A short stretch of β-structure is a demanding thing to recognize. It mixes oily side chains with charged and polar ones, and a partner must cover the first without stranding the others. Here the surface belongs to the protease inhibitor Inh of Variibacter gotjawalensis, and the partner is a nanobody. All structures and binding effects below are computed estimates that only experiment could confirm.

The target sequence is: MRFRYVIPALILLTACGESTMGRFTTPATPTAQPVASQDMTGRWTFSAVSGASCAMNFTSQGAEGSIKPEGGCPGEMYKSRQFIFDASGLIIRDHTAAPLAQLRSAGSNRFEGQAGAQAVSLSR

The starting nanobody is: QVQLVESGGGLVQAGGSLRLSCAASGSISGISLMGWYRQAPGKQRELVAAITSGGRIFYADSVKGRFTLSRDNAKNTVYLQMNSLKPEDTAVYYCNVFGNGNYWGQGTQVTVSS

In silico complex, binder last:
């Protein structure tokens, strides 16, 4: 049979061809980044391999947001104030945006990673 | 076992430009963030610019539009192009590489004269 009747969609492609010579799509545009983000809002338990743990209250604003830790956090994690979430996973940062921990998804509502040299997890 | 080599700082007049470079050597696994922080005398260290391994870039509001962060993944090197420099940009600039360890450079001085 012939399929050339359906030439359709193409027209649209041409319309979008933007003629600006600034079309050199710089590589800087990685696809975006949308990220395997997830709404982190809620109360999470942060645990270290040492056995210390604390609750942390997350509030998401897209792929990033704020953290309010409760007492008892292991190591420097009492400084946790914000997070970012992107293709590299979850990065927890202090109030100066310096990194404290990096974690990756490990199933439903669980992240695992490191804070300095210490293995850590975040779950709810 | 990881070494960070910072270069490109120095003295420059206001309105001028500098380019900082930070090359990471040694084995760093799991890099999730690389970037630049700065500390002026008597102040806390603050973020200037950082890039995640997924390519997301963050800038401090005070440098946005004037500084450009870029990365050469093949060389594990991050660059900070600093244009339209102001005396307020005077600080020690530190490279940070964060992964399965948290590594900071020794710092390079940037001084902007008015």
């Amino acid at each position: 049979m012939r399929f050339r009747y359906v030439i359709p969609a193409l027209i649209l492609l041409t319309a979008c061809g933007e003629s600006t010579m600034g079309r050199f799509t710089t590589p800087a545009t990685p696809t975006a980044q949308p990220v395997a983000s997830q709404d982190m809002t809620g109360r999470w338990t942060f645990s270290a391999v040492s056995g210390a743990s604390c609750a942390m209250n997350f509030t998401s604003q897209g792929a990033e947001g704020s953290i309010k830790p409760e007492g008892g956090c292991p190591g420097e994690m009492y400084k946790s104030r914000q997070f970012i979430f992107d293709a590299s996973g979850l990065i927890i940062r202090d109030h100066t945006a310096a990194p404290l921990a990096q974690l990756r998804s490990a199933g439903s509502n669980r992240f695992e990673g490191q804070a300095g040299a210490q293995a850590v997890s975040l779950s709810r | 076992q990881v070494q960070l080599v910072e270069s490109g700082g120095g003295l420059v007049q206001a309105g001028g430009s500098l380019r900082l470079s930070c090359a990471a050597s040694g084995s760093i696994s799991g890099i999730s963030l690389m970037g630049w922080y700065r500390q002026a005398p008597g102040k806390q260290r603050e973020l200037v610019a950082a890039i995640t391994s997924g390519g997301r870039i963050f800038y401090a509001d005070s440098v946005k539009g004037r500084f450009t962060l870029s990365r050469d993944n093949a060389k594990n090197t991050v660059y900070l192009q600093m244009n339209s420099l102001k005396p307020e940009d005077t600080a020690v600039y530190y490279c940070n590489v964060f992964g399965n360890g948290n590594y900071w450079g020794q710092g390079t001085q940037v001084t902007v004269s008015s």

Residues are numbered sequentially along each chain, not by an antibody scheme. At the outset, the binder's CDR1 lies against target I91, P99 and Q102, its CDR2 meets E64, I84 and D86, and its CDR3 follows the segment from P99 to Q102. Each mutant is built on and compared with the reference, the best design so far.

## Mutant 1: T52P

With T52P, affinity for the target will probably fall sharply. In CDR2, T52 rests against target D86 and hydrogen-bonds to it, whereas the mutant cannot be placed with confidence. Proline has no hydrogen-bond donor and constrains the backbone, and either property could be responsible.

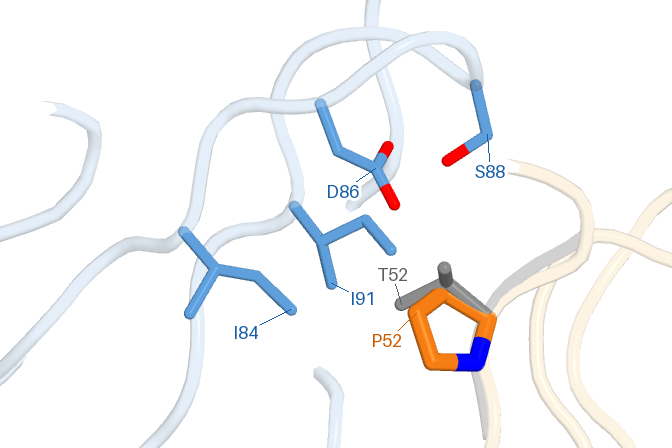
T52P overlaid on the earlier pose near target I84, D86, S88 and I91, with the old side chain gray, the new one orange and target residues blue. Dashes in these pictures mark polar contacts in a single prediction; some don't hold up in repeat predictions, and the text doesn't count them.

## Mutant 2: G99L

Think of G99L as a large predicted downgrade to binding. The backbone of G99, in CDR3, hydrogen-bonds to target Q102, and with leucine no reliable pose emerges. A side chain may be hard to accommodate in the loop as it currently sits.

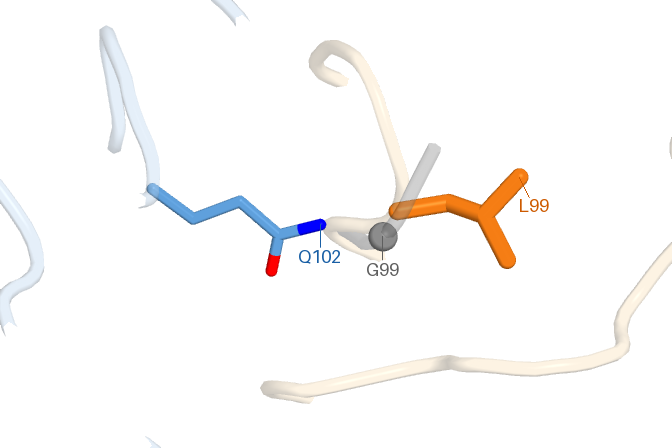
G99L overlaid on the earlier pose beside target Q102.

## Mutant 3: T52H

Versus the reference, T52H is predicted to bind better. Histidine keeps the hydrogen bond to target D86 and extends to I84, S88 and I91, while the backbone of binder G54 gains a bond to S88. A flat, polar ring plausibly suits a spot where an acid lies among isoleucines. This mutant becomes the reference.

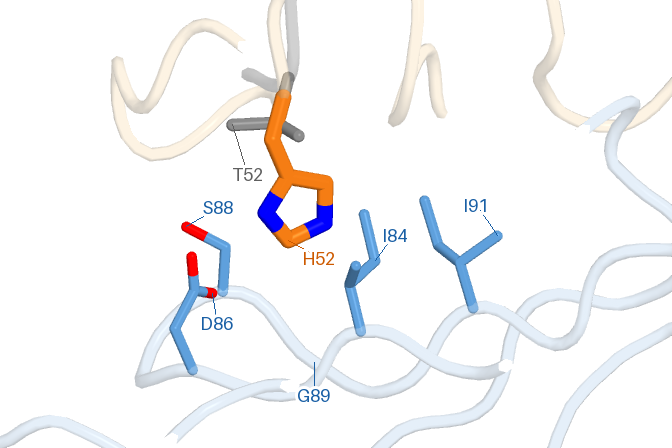
T52H among target I84, D86, S88 and I91.

## Mutant 4: S53K/G99Y

It seems from the prediction that S53K/G99Y binds far less strongly than the reference. In CDR2, S53 only grazes target S88, while G99 makes its backbone bond to Q102. With both enlarged, the pose is uncertain. The leucine result casts suspicion on position 99, but the edits cannot be separated.

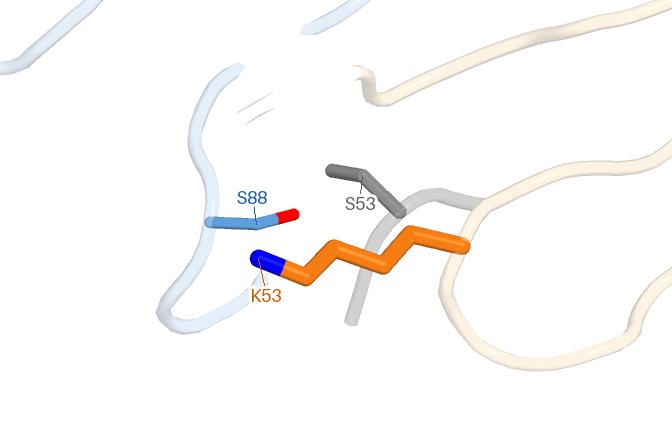
The S53K edit beside target S88.

## Mutant 5: G99Q

In the presence of G99Q, computed binding appears greatly diminished. The pose in which glycine bonds to target Q102 gives way to no dependable arrangement. Polar glutamine fares like oily leucine, which suggests that the difficulty in this loop context is size or backbone shape.

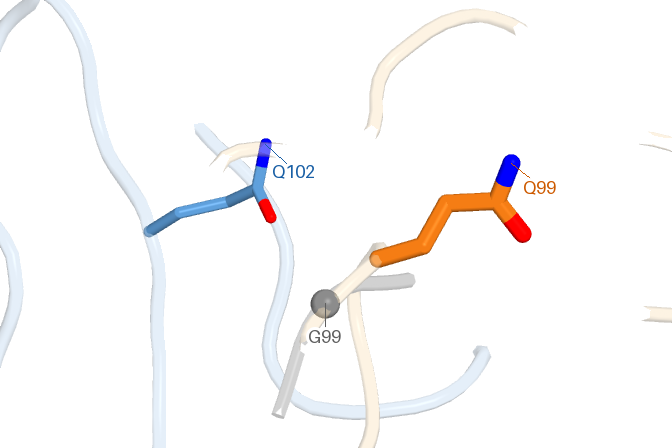
G99Q beside target Q102.

## Mutant 6: G99Q/N100W

With G99Q/N100W, affinity will probably increase. In CDR3, N100 offers a hydrogen bond to target Q102. Tryptophan instead spreads across Q102, L103, R104, G113 and Q114, and its backbone bonds to Q102 and Q114. Q99 gives up glycine's bond and only skims Q102.

The pose shifts, bringing binder R56 against target E64 and I84, while binder G30 loses its bond to Q102 and Y37 leaves A97. Because G99Q alone fares badly, the rescue belongs to N100W, whose broad indole probably covers the nonpolar parts of these largely polar residues. Whether Q99 helps is unresolved, but both edits enter the reference.

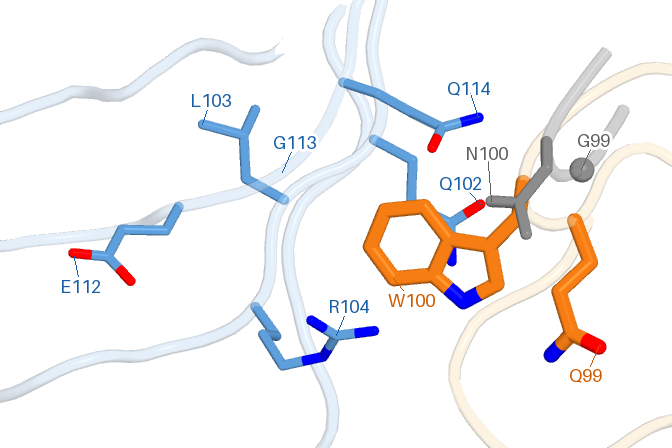
G99Q/N100W with target Q102, L103, R104, G113 and Q114.

## Mutant 7: F58A

Think of F58A as a predicted upgrade to binding. The CDR2 phenylalanine leans on target I84 and R93, whereas alanine merely brushes A97. The pose moves, and binder W100 loses touch with G113. These contacts do not explain the gain, although removing the ring may let the binder settle more comfortably. A58 is carried forward.

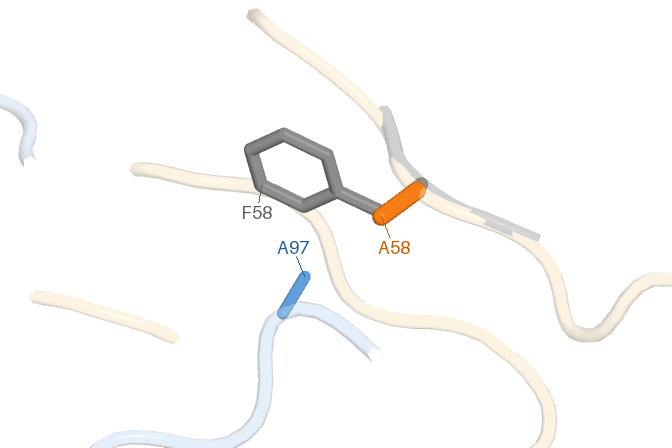
F58A near target A97, with the old binder overlaid on the new pose.

## Mutant 8: L33I

Versus the reference, L33I is expected to bind worse. In CDR1, leucine touches target P99, and isoleucine adds I91. Yet as the pose shifts, binder S32 loses its bond to Q102, L47 leaves A97 and H52 leaves I84, although F98 gains A101. Branching next to the backbone may buy a local contact at the expense of the wider fit.

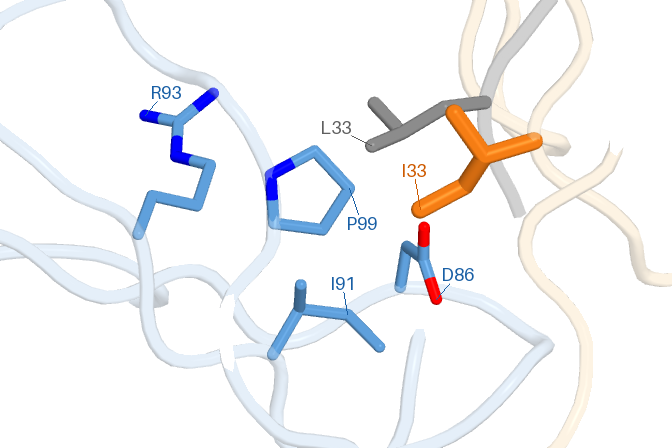
L33I among target D86, I91, R93 and P99.

## Mutant 9: S53P

It seems that S53P binds less strongly than the reference in the model. Serine hardly reaches target D86, while proline settles against A87 and S88. The altered pose brings binder I31 to A87, Y37 to A98 and F98 to A101. However, it costs the bonds from S32 to Q102 and from W100 to Q114, along with the contact of L33 with P99. The new packing apparently fails to repay those losses.

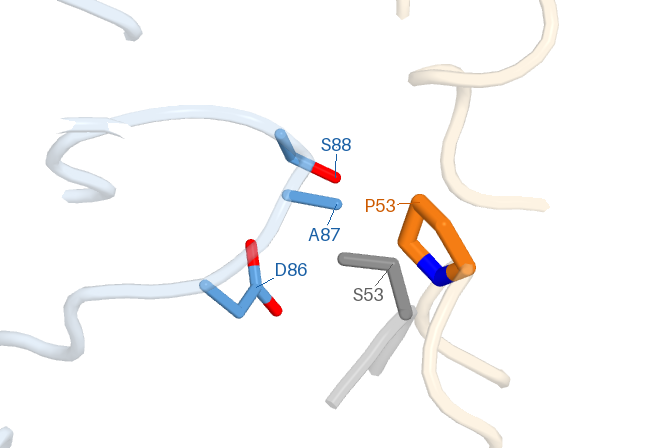
S53P beside target D86, A87 and S88.

## Mutant 10: S32D/F98N

In the presence of S32D/F98N, predicted binding appears much weaker. In CDR1, S32 hydrogen-bonds to target D86 and Q102, and in CDR3, F98 covers I91, P99 and Q102. The mutant has no trustworthy pose. Aspartate could repel D86 and asparagine could leave the nonpolar patch exposed, so neither edit can be singled out.

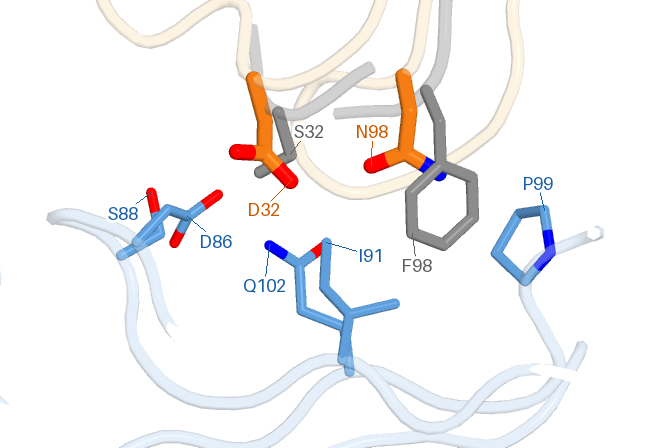
S32D/F98N overlaid on the earlier pose near target D86, I91, P99 and Q102.

## Mutant 11: W100V

With W100V, affinity will probably drop steeply. Tryptophan lies across target Q102, L103, R104 and Q114, and with valine the model finds no convincing placement. Hydrophobicity alone seems insufficient, presumably because a short, branched side chain cannot span this patch.

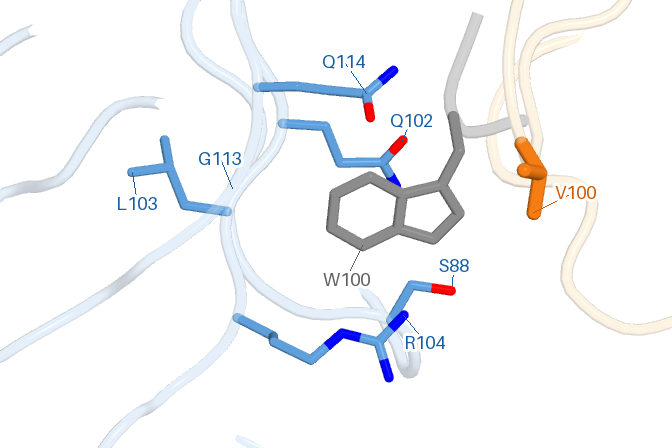
W100V overlaid on the earlier pose near target Q102, L103, R104 and Q114.

## Mutant 12: Q99G/W100N

Think of Q99G/W100N as a major downgrade to computed binding. It restores the original CDR3, removing both the faint touch of Q99 on target Q102 and the broad footprint of W100, and the pose becomes doubtful. Since this loop supports a pose when F58 is present, the design with A58 may depend more heavily on the edited CDR3.

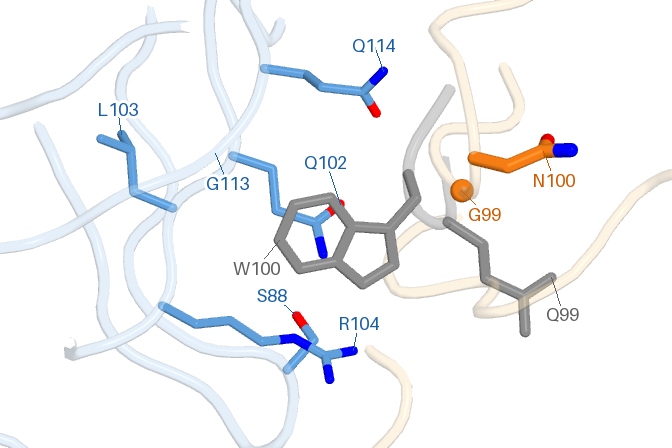
Q99G/W100N with target Q102, L103, R104 and Q114.

## Mutant 13: W100Q

Versus the reference, W100Q is predicted to bind far worse. No well-defined pose replaces the one in which tryptophan meets target Q102, L103, R104 and Q114. Glutamine has length and hydrogen-bonding groups, but it lacks the wide, rigid face that this patch appears to reward.

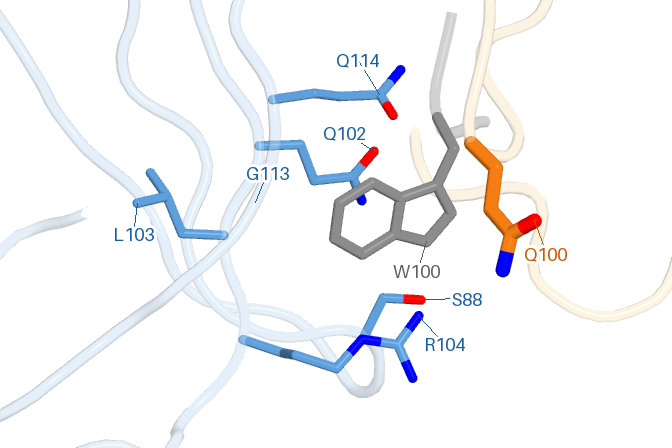
W100Q overlaid on the earlier pose near target Q102, L103, R104 and Q114.

## Mutant 14: H52R

It seems that H52R binds much less strongly than the reference, by prediction. Histidine now rests on target I84 and D86, and arginine leaves the complex unresolved. A positive charge near D86 looks attractive on paper, but the long side chain may not fit a space that accepts threonine and histidine.

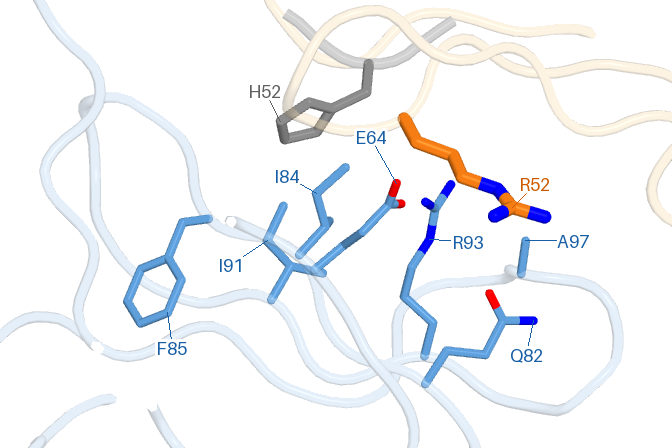
H52R overlaid on the earlier pose near target E64, I84, I91 and R93.

## Mutant 15: S53G

In the presence of S53G, modelled binding appears severely diminished. Serine makes only marginal contact with target D86, yet the glycine mutant has no secure pose. The contacts offer little explanation. As proline also does worse, serine may serve mainly to maintain the shape of CDR2.

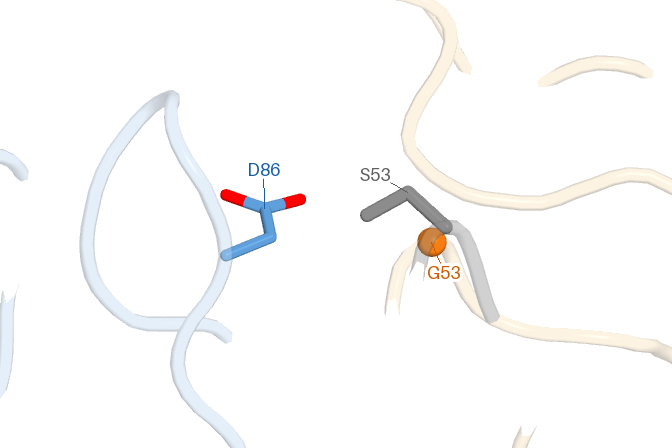
S53G overlaid on the earlier pose beside target D86.

## Mutant 16: F98Y

With F98Y, affinity will probably rise. Tyrosine retains phenylalanine's contacts with target I91, P99 and Q102, and adds a hydrogen bond to the Q102 backbone. The pose adjusts so that binder I31 lies along I84, F85 and D86, while S32 loses its bond to Q102 and H52 draws away from D86. The likely advantage is a polar attachment gained without sacrificing aromatic cover. Y98 joins the reference.

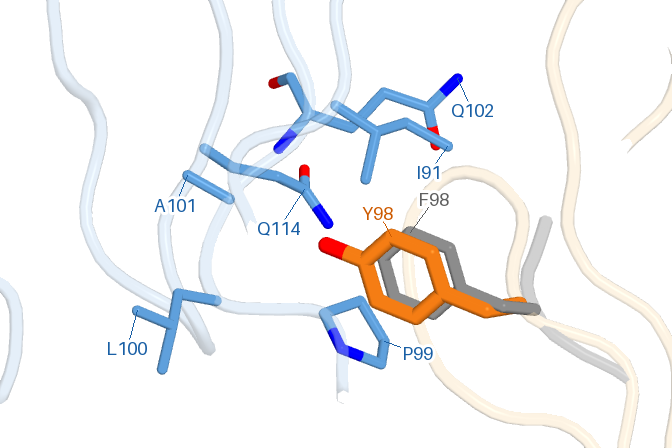
F98Y among target I91, P99, L100, A101 and Q102.

## Mutant 17: W100N

Think of W100N as a steep predicted downgrade. Tryptophan covers target Q102, L103, R104, G113 and Q114, and asparagine yields no credible complex. With Q99 left in place, the loss can be assigned to position 100, and Y98 evidently does not compensate for it.

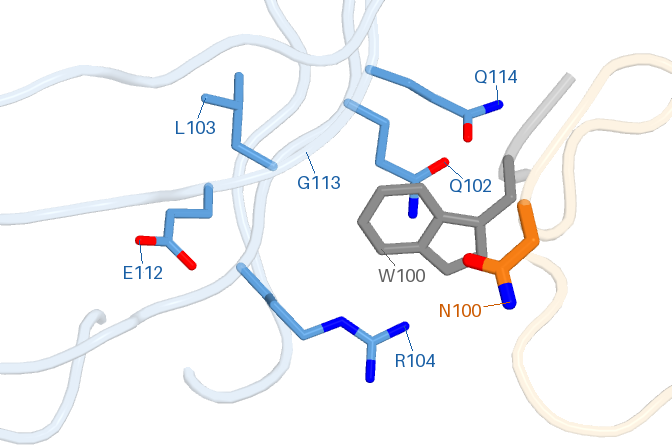
W100N overlaid on the earlier pose near target Q102, L103, R104, G113 and Q114.

## Mutant 18: S32G/W100L

Versus the reference, S32G/W100L is expected to bind much worse. S32 now only brushes target I91, whereas W100 has its full footprint from Q102 to R104 and across G113 and Q114. The mutant's placement is unreliable. Other replacements of tryptophan make leucine the likelier cause, but a more flexible CDR1 could contribute.

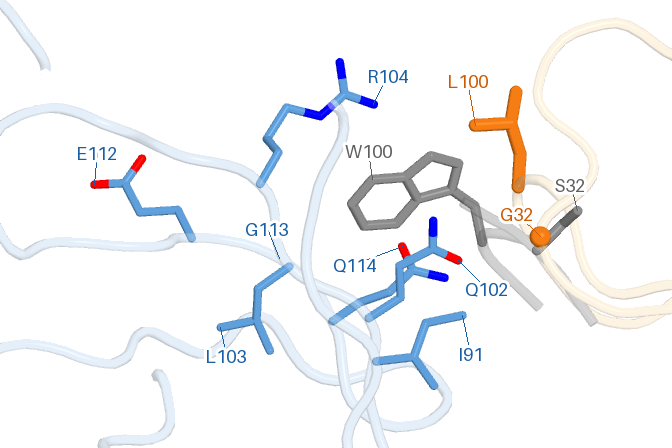
S32G/W100L overlaid on the earlier pose near target I91, Q102, R104 and Q114.

## Mutant 19: G101Y

It seems that G101Y binds far less strongly than the reference in the calculation. In CDR3, glycine lies just within reach of target Q114, and tyrosine finds no lasting contact. The pose shifts, and binder I31 loses its packing against I84, as does R56 against E64. The ring may disturb the loop beside W100 while offering nothing in return.

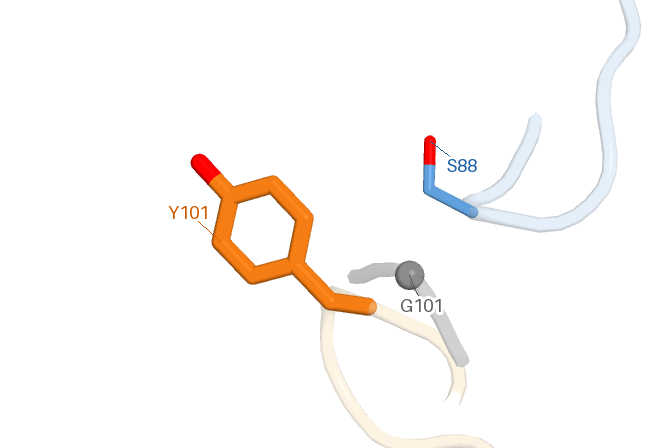
G101Y near target S88, with the old binder overlaid on the new pose.

## What this surface asks of a binder

The best design is mutant 16, which carries T52H/F58A/F98Y/G99Q/N100W. It is predicted to bind far better than the starting nanobody, and its interface is modelled with confidence.

Its sequence is: QVQLVESGGGLVQAGGSLRLSCAASGSISGISLMGWYRQAPGKQRELVAAIHSGGRIAYADSVKGRFTLSRDNAKNTVYLQMNSLKPEDTAVYYCNVYQWGNYWGQGTQVTVSS

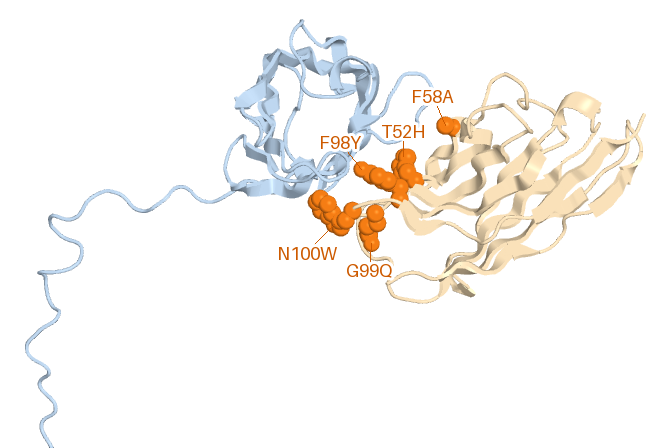
The final complex, with the target pale blue, the binder pale orange and the side chains that differ from the start shown as orange spheres.

The predictions favor a pair of aromatic residues in CDR3. Binder W100 spans target Q102 to R104 together with G113 and Q114, and no smaller replacement tried sustains the pose. Binder Y98 covers target I91 and P99 while bonding to the backbone of Q102.

Aliphatic residues complete the cover. Binder I31 lies along target I84 to D86 and G89 to I91, with backbone bonds to S88 and Q102. Binder L33 meets I91, R93 and P99, and framework L47 meets A97. In CDR2, the compact ring of H52 sits on target I84, and R56 forms a salt bridge with E64.

Around these positions, the predictions favor serine at binder position 53, glycine at 101 and alanine over phenylalanine at 58. They disfavor proline or arginine at 52, isoleucine at 33, and a side chain at 99 unless W100 accompanies it, as it does Q99. An added local contact appears worthwhile only when the interface as a whole still fits.